Designing an antibody Fv against a Lysinibacillus acyl carrier protein

The target was an acyl carrier protein from Lysinibacillus, with this sequence: MDIREYVLTSLQEKHEIEKLENLDELNYVEEGYVDSFGLVQFVFDLEEQFNITFSDEEMMSKDFQIVGKLIQLIEDKLSNL

Its site was mostly helical, with hydrophobic residues (V29, F37, L39, V40, F44, M59, M60) alongside polar S36 and Q41 and acidic D35, D45, E48 and D56.

The starting Fv was: VH: QVQLVQSGAEVKKPGSSVKVSCKASGGSILIFFVSWVRQAPGQGLEWMGWILRIMGTANYAQKFQGRVIITADESSNTAYMELNSLKSEDTAVYYCAKIEVVRVRPGSSGIILVLGIWGQGTMVTVSS VL: DIVLTQTPLSLPVSLGDQASISCRSSQSHLHSDGNSYVHWYLQKPGQSPKLLIYKNSNRASGVPDRFSGSGSGTDFTLKISRVEAEDLGVYFCSQRGDQYEITFGAGTKLELK

In silico complex, binder last:
């Protein structure tokens, strides 16, 4: 249920997250935590888990690839429900 | 409401290259996930590859590896397919299609990919 | 590599006939739910292909209920209960391959006798 915990757990299913000082600043796409299908799977999982929908513009933003900014986006969407 | 509009027909000589464009229109939606499929005259459909813009790379069918380049341009909301070293057997209609993602089951992590919206096709003729 | 074999390759019909088209995969590609899935596309003369049926039996938006799909494992079927003129064209089944490739059957041409 915790947004941060779910996001980080999902990204660690295939890769151990190395001990990075700035997990919130992690670009999980550039660092290779997901491949092309993995990203589609991850986005779909987030939408299902939190009952939200990401727009094309949101998914195209570089912020979408940054863990902390993705978490904030999810929080913002849930605040508007 | 969203439409995929492709560039016009082309006539090419063997050994040259062709670059076909596929522009999304009818809204502010940017192309995230586009597949390219071709159809030689009187023949079936042949998948060439797809691109997911965020990843920055494309996946290609083995048959086309090394000859095809699939790219996307965010600023113009356009995807491109370039096929190099053309031969007469590359004469075909080239389609772009938007990949739609469907859940395997509600509450399941599995996904299924289908080709929902198709462009009108671009005839490429390769002849001497 | 998954190979999709469609039968028949040509299906001559009269309007009002029932039609049945088979798609067989060379191997079962199971998803997380333990099921295998195919999708069907119709390409009418002079047009782009259009999605007709997805996940074996789900009709795409605007597809009449005379179209039905079924199947499991490696064997899948598309049926048309009463063929109309607008149904003529080439039907393709499709499935995802082992390396994220999209694979098509060779097509079945539904045409008038």
């Amino acid at each position: 249920m915790d947004i941060r915990e779910y996001v980080l757990t999902s990204l660690q299913e295939k890769h151990e997250i190395e001990k990075l000082e700035n997990l919130d600043e992690l670009n999980y796409v550039e660092e290779g935590y997901v491949d092309s299908f993995g990203l589609v799977q991850f986005v779909f999982d987030l939408e299902e888990q939190f009952n939200i929908t990401f727009s094309d513009e949101e998914m195209m933003s570089k912020d979408f690839q940054i863990v902390g900014k993705l978490i904030q986006l999810i929080e913002d969407k849930l605040s508007n429900l | 409401q969203v439409q995929l509009v492709q560039s016009g027909a082309e006539v090419k000589k063997p050994g040259s290259s062709v670059k076909v464009s596929c522009k999304a229109s009818g809204g502010s939606i940017l192309i995230f996930f586009v597949s390219w499929v071709r159809q030689a005259p009187g023949q079936g459909l042949e998948w060439m590859g797809w691109i997911l813009r965020i990843m920055g790379t494309a996946n290609y069918a083995q048959k086309f590896q090394g000859r095809v380049i699939i790219t996307a341009d965010e600023s113009s909301n356009t995807a491109y397919m370039e096929l190099n070293s053309l031969k007469s057997e590359d004469t075909a209609v080239y389609y772009c299609a938007k990949i739609e993602v469907v859940r395997v089951r509600p509450g399941s992590s599995g996904i299924i990919l289908v080709l929902g919206i198709w462009g009108q096709g671009t005839m490429v003729t390769v002849s001497s | 590599d998954i190979v999709l074999t469609q039968t028949p390759l040509s299906l001559p019909v009269s309007l009002g006939d029932q039609a049945s088209i088979s798609c067989r995969s060379s191997q079962s590609h199971l998803h997380s739910d333990g099921n295998s899935y195919v999708h069907w596309y119709l390409q009418k003369p002079g047009q782009s292909p259009k999605l007709l049926i997805y996940k074996n039996s789900n009709r795409a938006s605007g597809v009449p209920d005379r179209f039905s799909g079924s199947g499991s494992g490696t064997d899948f079927t598309l049926k048309i209960s009463r063929v109309e003129a607008e149904d003529l064209g080439v039907y393709f089944c499709s499935q995802r391959g082992d390396q994220y490739e999209i694979t098509f059957g060779a097509g079945t041409k539904l045409e008038l006798k």

Binder residues are marked VH or VL, and unmarked ones belong to the target. Numbering runs sequentially along each chain. All complexes were modelled, so every structure and outcome is a prediction rather than a measurement.

1. The first mutant was VH F32->R/VH I54->Y. Both original residues touched M59, and the isoleucine also met L39. Predicted binding was about the same, so the starting design remained the running best. The arginine added a salt bridge to E47 and a hydrogen bond to the F54 backbone, and the tyrosine reached M60. Contacts lost by VH R53 and VH M55 may have offset these gains.

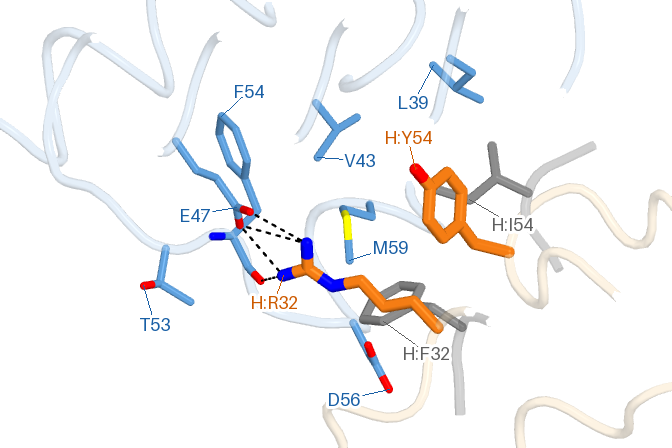
VH F32->R/VH I54->Y near L39, E47, F54 and M59, with old side chains gray, new ones orange and target residues blue. Each close-up shows one of several predicted models, with close polar atoms joined by dashes; the discussion ignores those that don't recur across predictions.

2. VH I111->L/VH V114->F changed an isoleucine lying against V40, Q41 and F44 and a valine without steady target contact. Predicted affinity rose sharply, making this the running best. The leucine kept those partners and added F37, while VH R103 gained hydrogen bonds to Q41. Leucine's shape may suit this hydrophobic patch better, though neither replacement was tested alone.

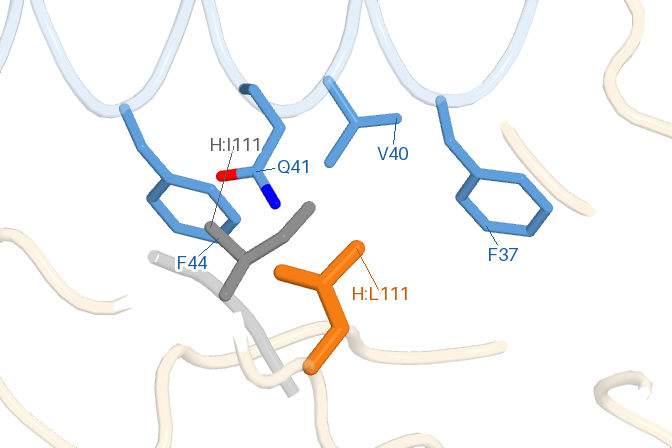
VH I111->L beside F37, V40, Q41 and F44.

3. In VH P106->Y/VL Y100->V, the proline had grazed E48 and the VL tyrosine had rested on F37. The mutant ranked far worse and was dropped. VH Y106 still only grazed E48, and the valine hardly reached F37. Losing aromatic packing there is a plausible cause, as is losing proline's restraint on the loop.

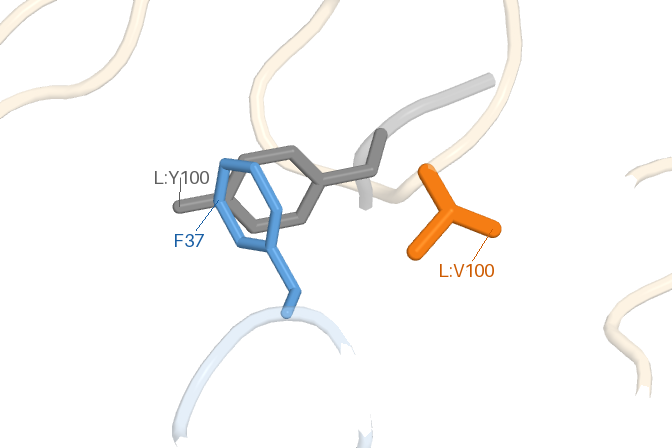
VL Y100->V next to F37.

4. VH S28->M/VH S108->W replaced serines that lightly touched E57 and Q41, respectively. Predicted binding was much weaker, and both serines stayed. The mutant could not be placed reliably on the target, so no contacts were available to explain the result.

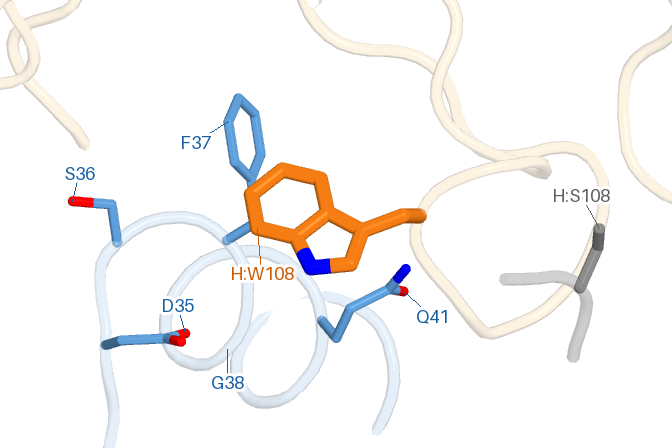
VH S108->W near S36, F37 and Q41.

5. Next came VH L52->F/VH V102->I/VL H31->Y. The leucine had contacted S36, the valine had brushed F44, and the histidine had no steady partner. The modelled interaction got stronger, and all three were carried forward. Only the phenylalanine gained contacts, spanning S36, L39 and V40, so wider hydrophobic coverage is a likely but unproven explanation.

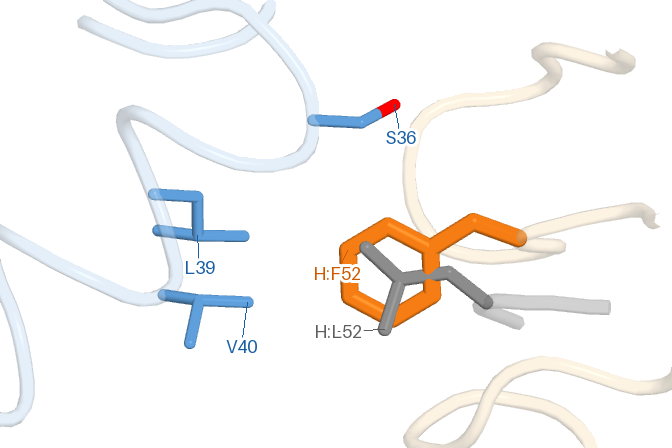
VH L52->F with S36, L39 and V40.

6. VH V101->I lengthened a CDR-H3 side chain that had only skimmed V40 and F44. This mutant ranked better and became the running best. The isoleucine settled against F37 and V40, suggesting that one extra carbon filled a gap over the hydrophobic surface.

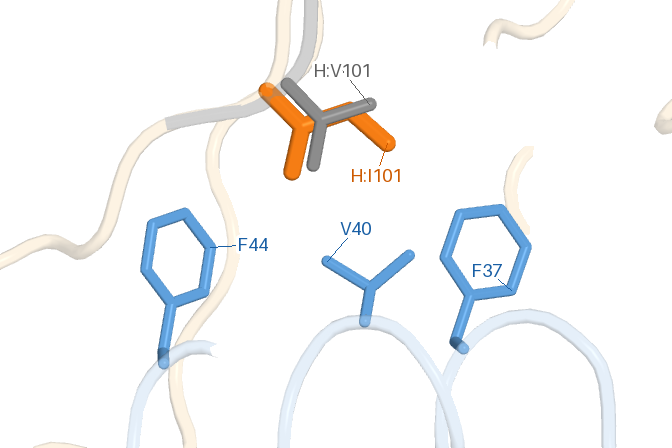
VH V101->I among F37, V40 and F44.

7. Before VH S28->L/VH T57->D, the serine lay against M60 and the threonine hydrogen-bonded to S36. Predicted affinity fell, and the pair was discarded. The aspartate kept the S36 bond, but the leucine left M60, and CDR-H3 lost backbone hydrogen bonds to Q41 and E48. These losses may have outweighed new packing elsewhere.

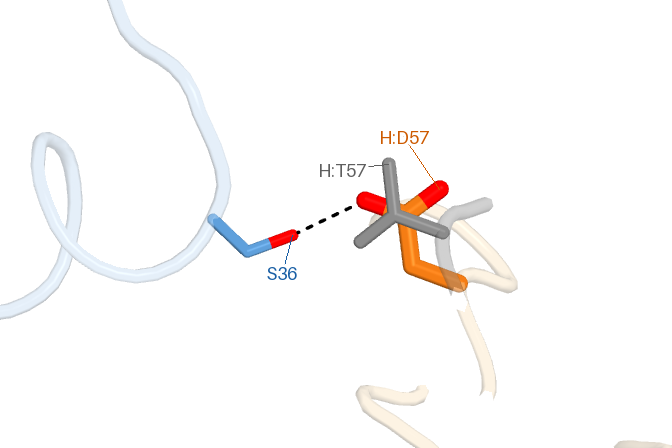
VH T57->D beside S36.

8. VH S28->L/VH M55->L/VL E101->T altered the serine on M60, a methionine spanning V29, D35, S36 and L39, and a glutamate with no steady contact. The result was expected to be a weaker binder and was not kept. VH L28 lost M60, VH L55 lost L39, and the threonine found no partner. Either leucine could have been responsible.

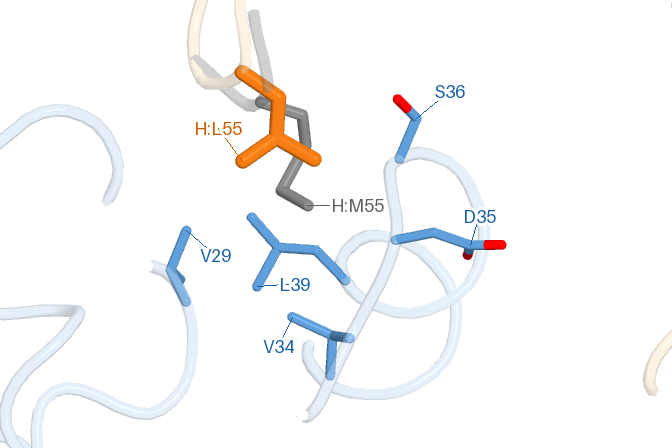
VH M55->L near V29, V34, D35, S36 and L39.

9. VH I31->V/VH M55->L paired the same methionine replacement with the shortening of a CDR-H1 isoleucine that met D56, M59 and M60. The modelled interaction got much weaker, leaving the running best unchanged. The valine had no lasting target contact and the leucine again missed L39, so both may have lacked reach.

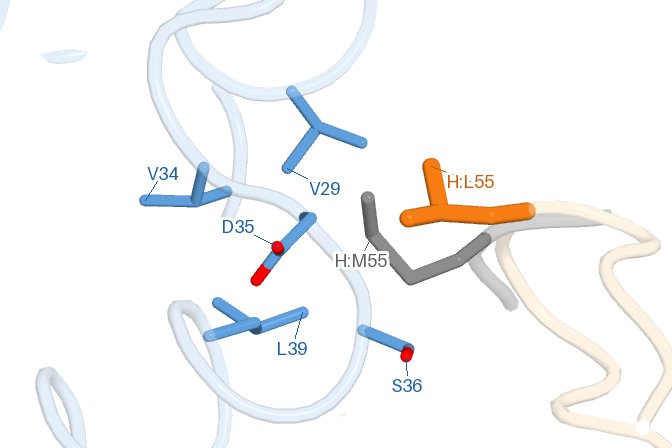
VH M55->L with V29, D35, S36 and L39 around it.

10. VH F33->W/VH R103->S replaced a ring lying over S36, F37 and V40, and an arginine that touched F44, bonded to the Q41 backbone and formed salt bridges with D45 and E48. Predicted affinity fell steeply, and neither replacement was kept. The model gave no trustworthy complex. Serine cannot pair with the acids as arginine did, and tryptophan may have been too bulky, but both explanations are conjecture.

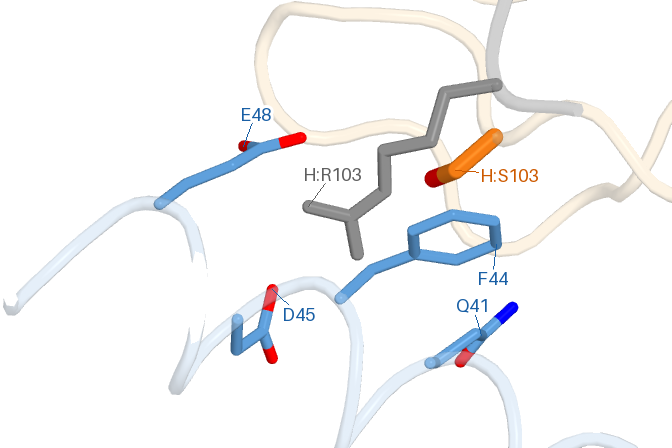
VH R103->S near Q41, F44, D45 and E48.

11. VH I31->V/VH F33->P changed the CDR-H1 residues covering D56, M59 and M60 on one side and S36, F37 and V40 on the other. It ranked far worse and was set aside. The valine retained only M60 and the proline only F37, while VH F52 shifted off S36 and L39. The smaller side chains probably left hydrophobic surface uncovered, and proline may have distorted the loop.

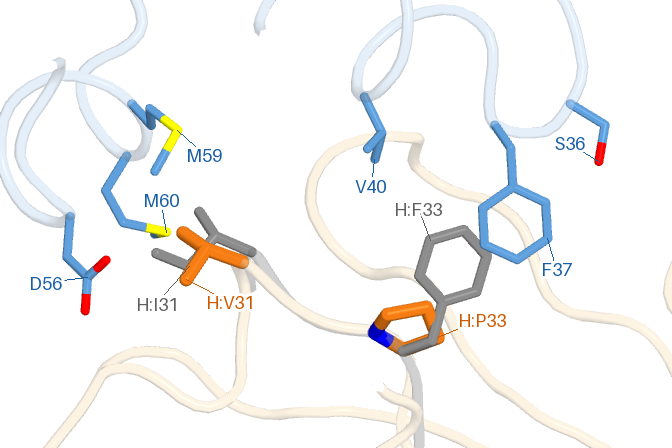
VH I31->V/VH F33->P with S36, F37, V40, D56, M59 and M60.

12. VH M55->L was then made alone, at the CDR-H2 position touching V29, D35, S36 and L39. Predicted binding was much weaker, so methionine stayed. Leucine held only D35 and S36, and several contacts shifted elsewhere. Methionine's longer, unbranched chain probably fits here better, since leucine missed L39 in every mutant that carried it.

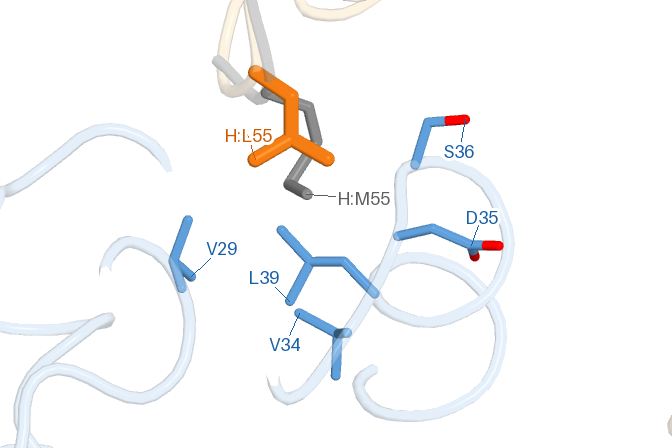
VH M55->L alongside V29, V34, D35, S36 and L39.

13. VH R105->A removed a CDR-H3 arginine with no steady target contact. The modelled interaction got weaker, and the arginine was retained. The alanine's backbone bonded to Q41, but CDR-H1 contacts rearranged, with VH I31 losing D56 and M59. Local contacts do not explain the result, although the arginine may have shaped the loop or attracted the acidic target from a distance.

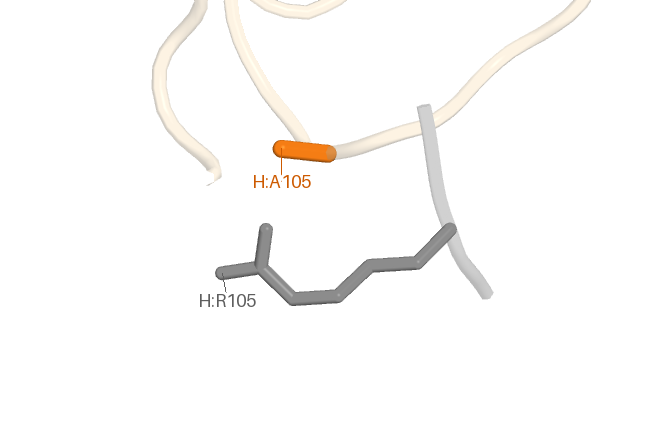
VH R105->A, with no target residue near enough to be drawn.

14. VH T57->D/VL I102->F involved the threonine bonded to S36 and a CDR-L3 isoleucine lacking a steady partner. Predicted affinity rose, giving a new running best. The aspartate kept the hydrogen bond and also nestled against S36, while the phenylalanine made no steady contact. Because the same aspartate appeared in the lower-ranked mutant 7, its companion replacement probably mattered, perhaps here through support of the loops.

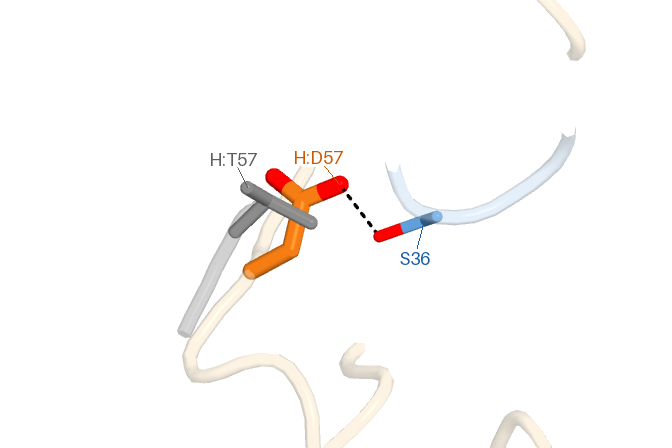
VH T57->D and the target's S36.

15. In VH W50->N/VH S109->T, the tryptophan had leaned on F37 and the serine's backbone had bonded to Q41. This was expected to be a much weaker binder and went no further. Threonine preserved the bond, but asparagine lost F37, as did VH F33. Reduced aromatic packing around F37 seems the likelier cause.

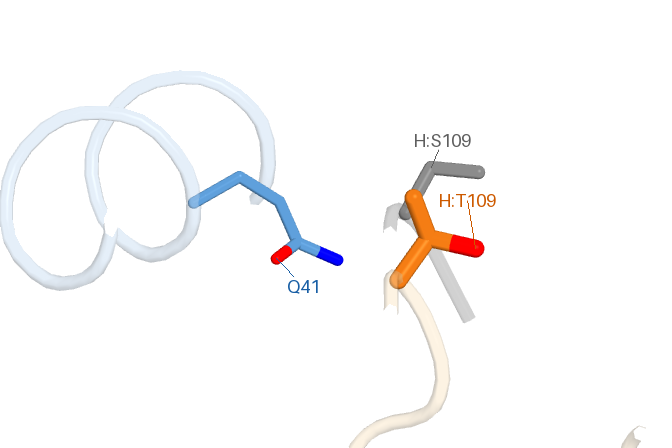
VH S109->T next to Q41.

16. VH F33->I/VH S109->Y exchanged the ring over S36, F37 and V40 and the serine bonded to Q41. It ranked worse than the running best and was dropped. The isoleucine reached only F37, and the tyrosine touched Q41 without the backbone hydrogen bond. Either loss could account for the decline.

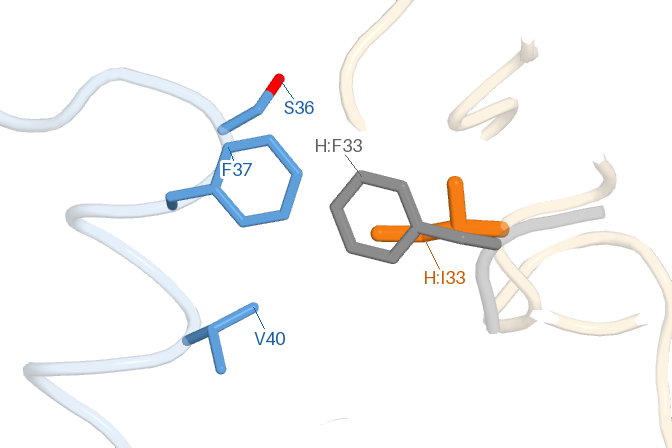
VH F33->I beside S36, F37 and V40.

17. VH G27->N/VH F33->Q replaced a glycine that brushed D56 and the same phenylalanine over S36, F37 and V40. Predicted binding was far weaker, so the running best stood. Neither new residue held a steady contact, and VH S28 and VH I31 also lost partners. Polar glutamine probably suited the hydrophobic patch poorly, though losing glycine's flexibility may have contributed.

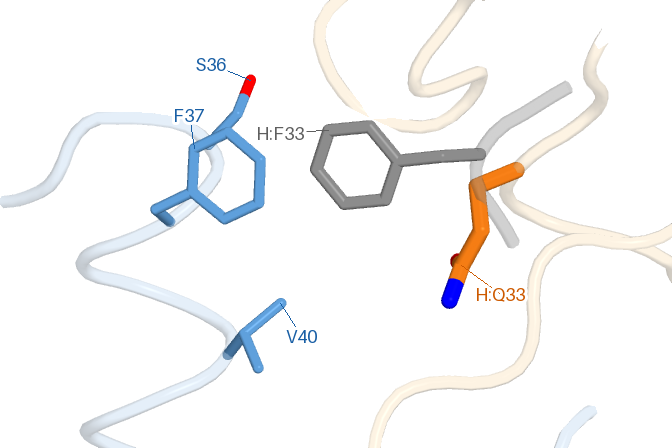
VH F33->Q near S36, F37 and V40.

The best design overall was mutant 14, which ranked far better than the start. It carried VH L52->F/VH T57->D/VH V101->I/VH V102->I/VH I111->L/VH V114->F and VL H31->Y/VL I102->F.

Its sequence was: VH: QVQLVQSGAEVKKPGSSVKVSCKASGGSILIFFVSWVRQAPGQGLEWMGWIFRIMGDANYAQKFQGRVIITADESSNTAYMELNSLKSEDTAVYYCAKIEIIRVRPGSSGLILFLGIWGQGTMVTVSS VL: DIVLTQTPLSLPVSLGDQASISCRSSQSHLYSDGNSYVHWYLQKPGQSPKLLIYKNSNRASGVPDRFSGSGSGTDFTLKISRVEAEDLGVYFCSQRGDQYEFTFGAGTKLELK

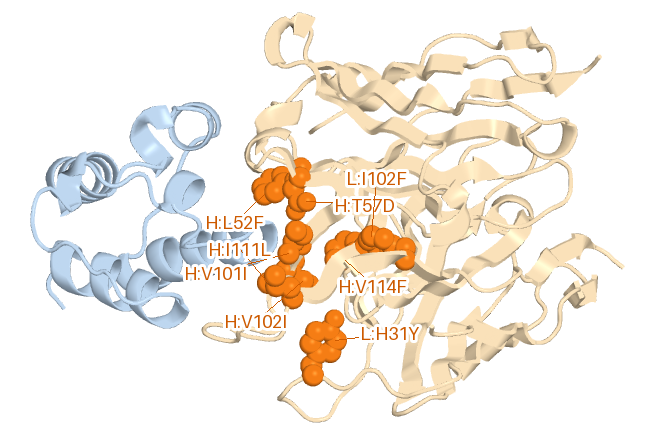
The final complex, with the target pale blue, the binder pale orange and side chains that differ from the start as orange spheres.

The predictions favored close hydrophobic coverage of F37, L39, V40 and F44, supplied by aromatic rings at VH F33, VH W50, VH F52 and VL Y100 and aliphatic chains at VH I101, VH L111 and VH L113. Of the retained replacements, only VH V101->I was shown to rank better on its own. At the edges, the models preferred a long, flexible VH M55 reaching V29 and L39, and VH I31 against D56, M59 and M60. The best design's polar contacts came from positively charged VH R103 facing D45 and E48, VH D57 bonding to S36, and the backbone of VH G107 and VH S109 bonding to E48 and Q41.

The predictions argued most directly against leucine at VH 55 and alanine at VH 105. With less certainty, because the replacements came in combinations, they also disfavored exchanging VH F33, removing the other rings around F37, shortening VH I31, enlarging VH S28 and giving up the charge of VH R103.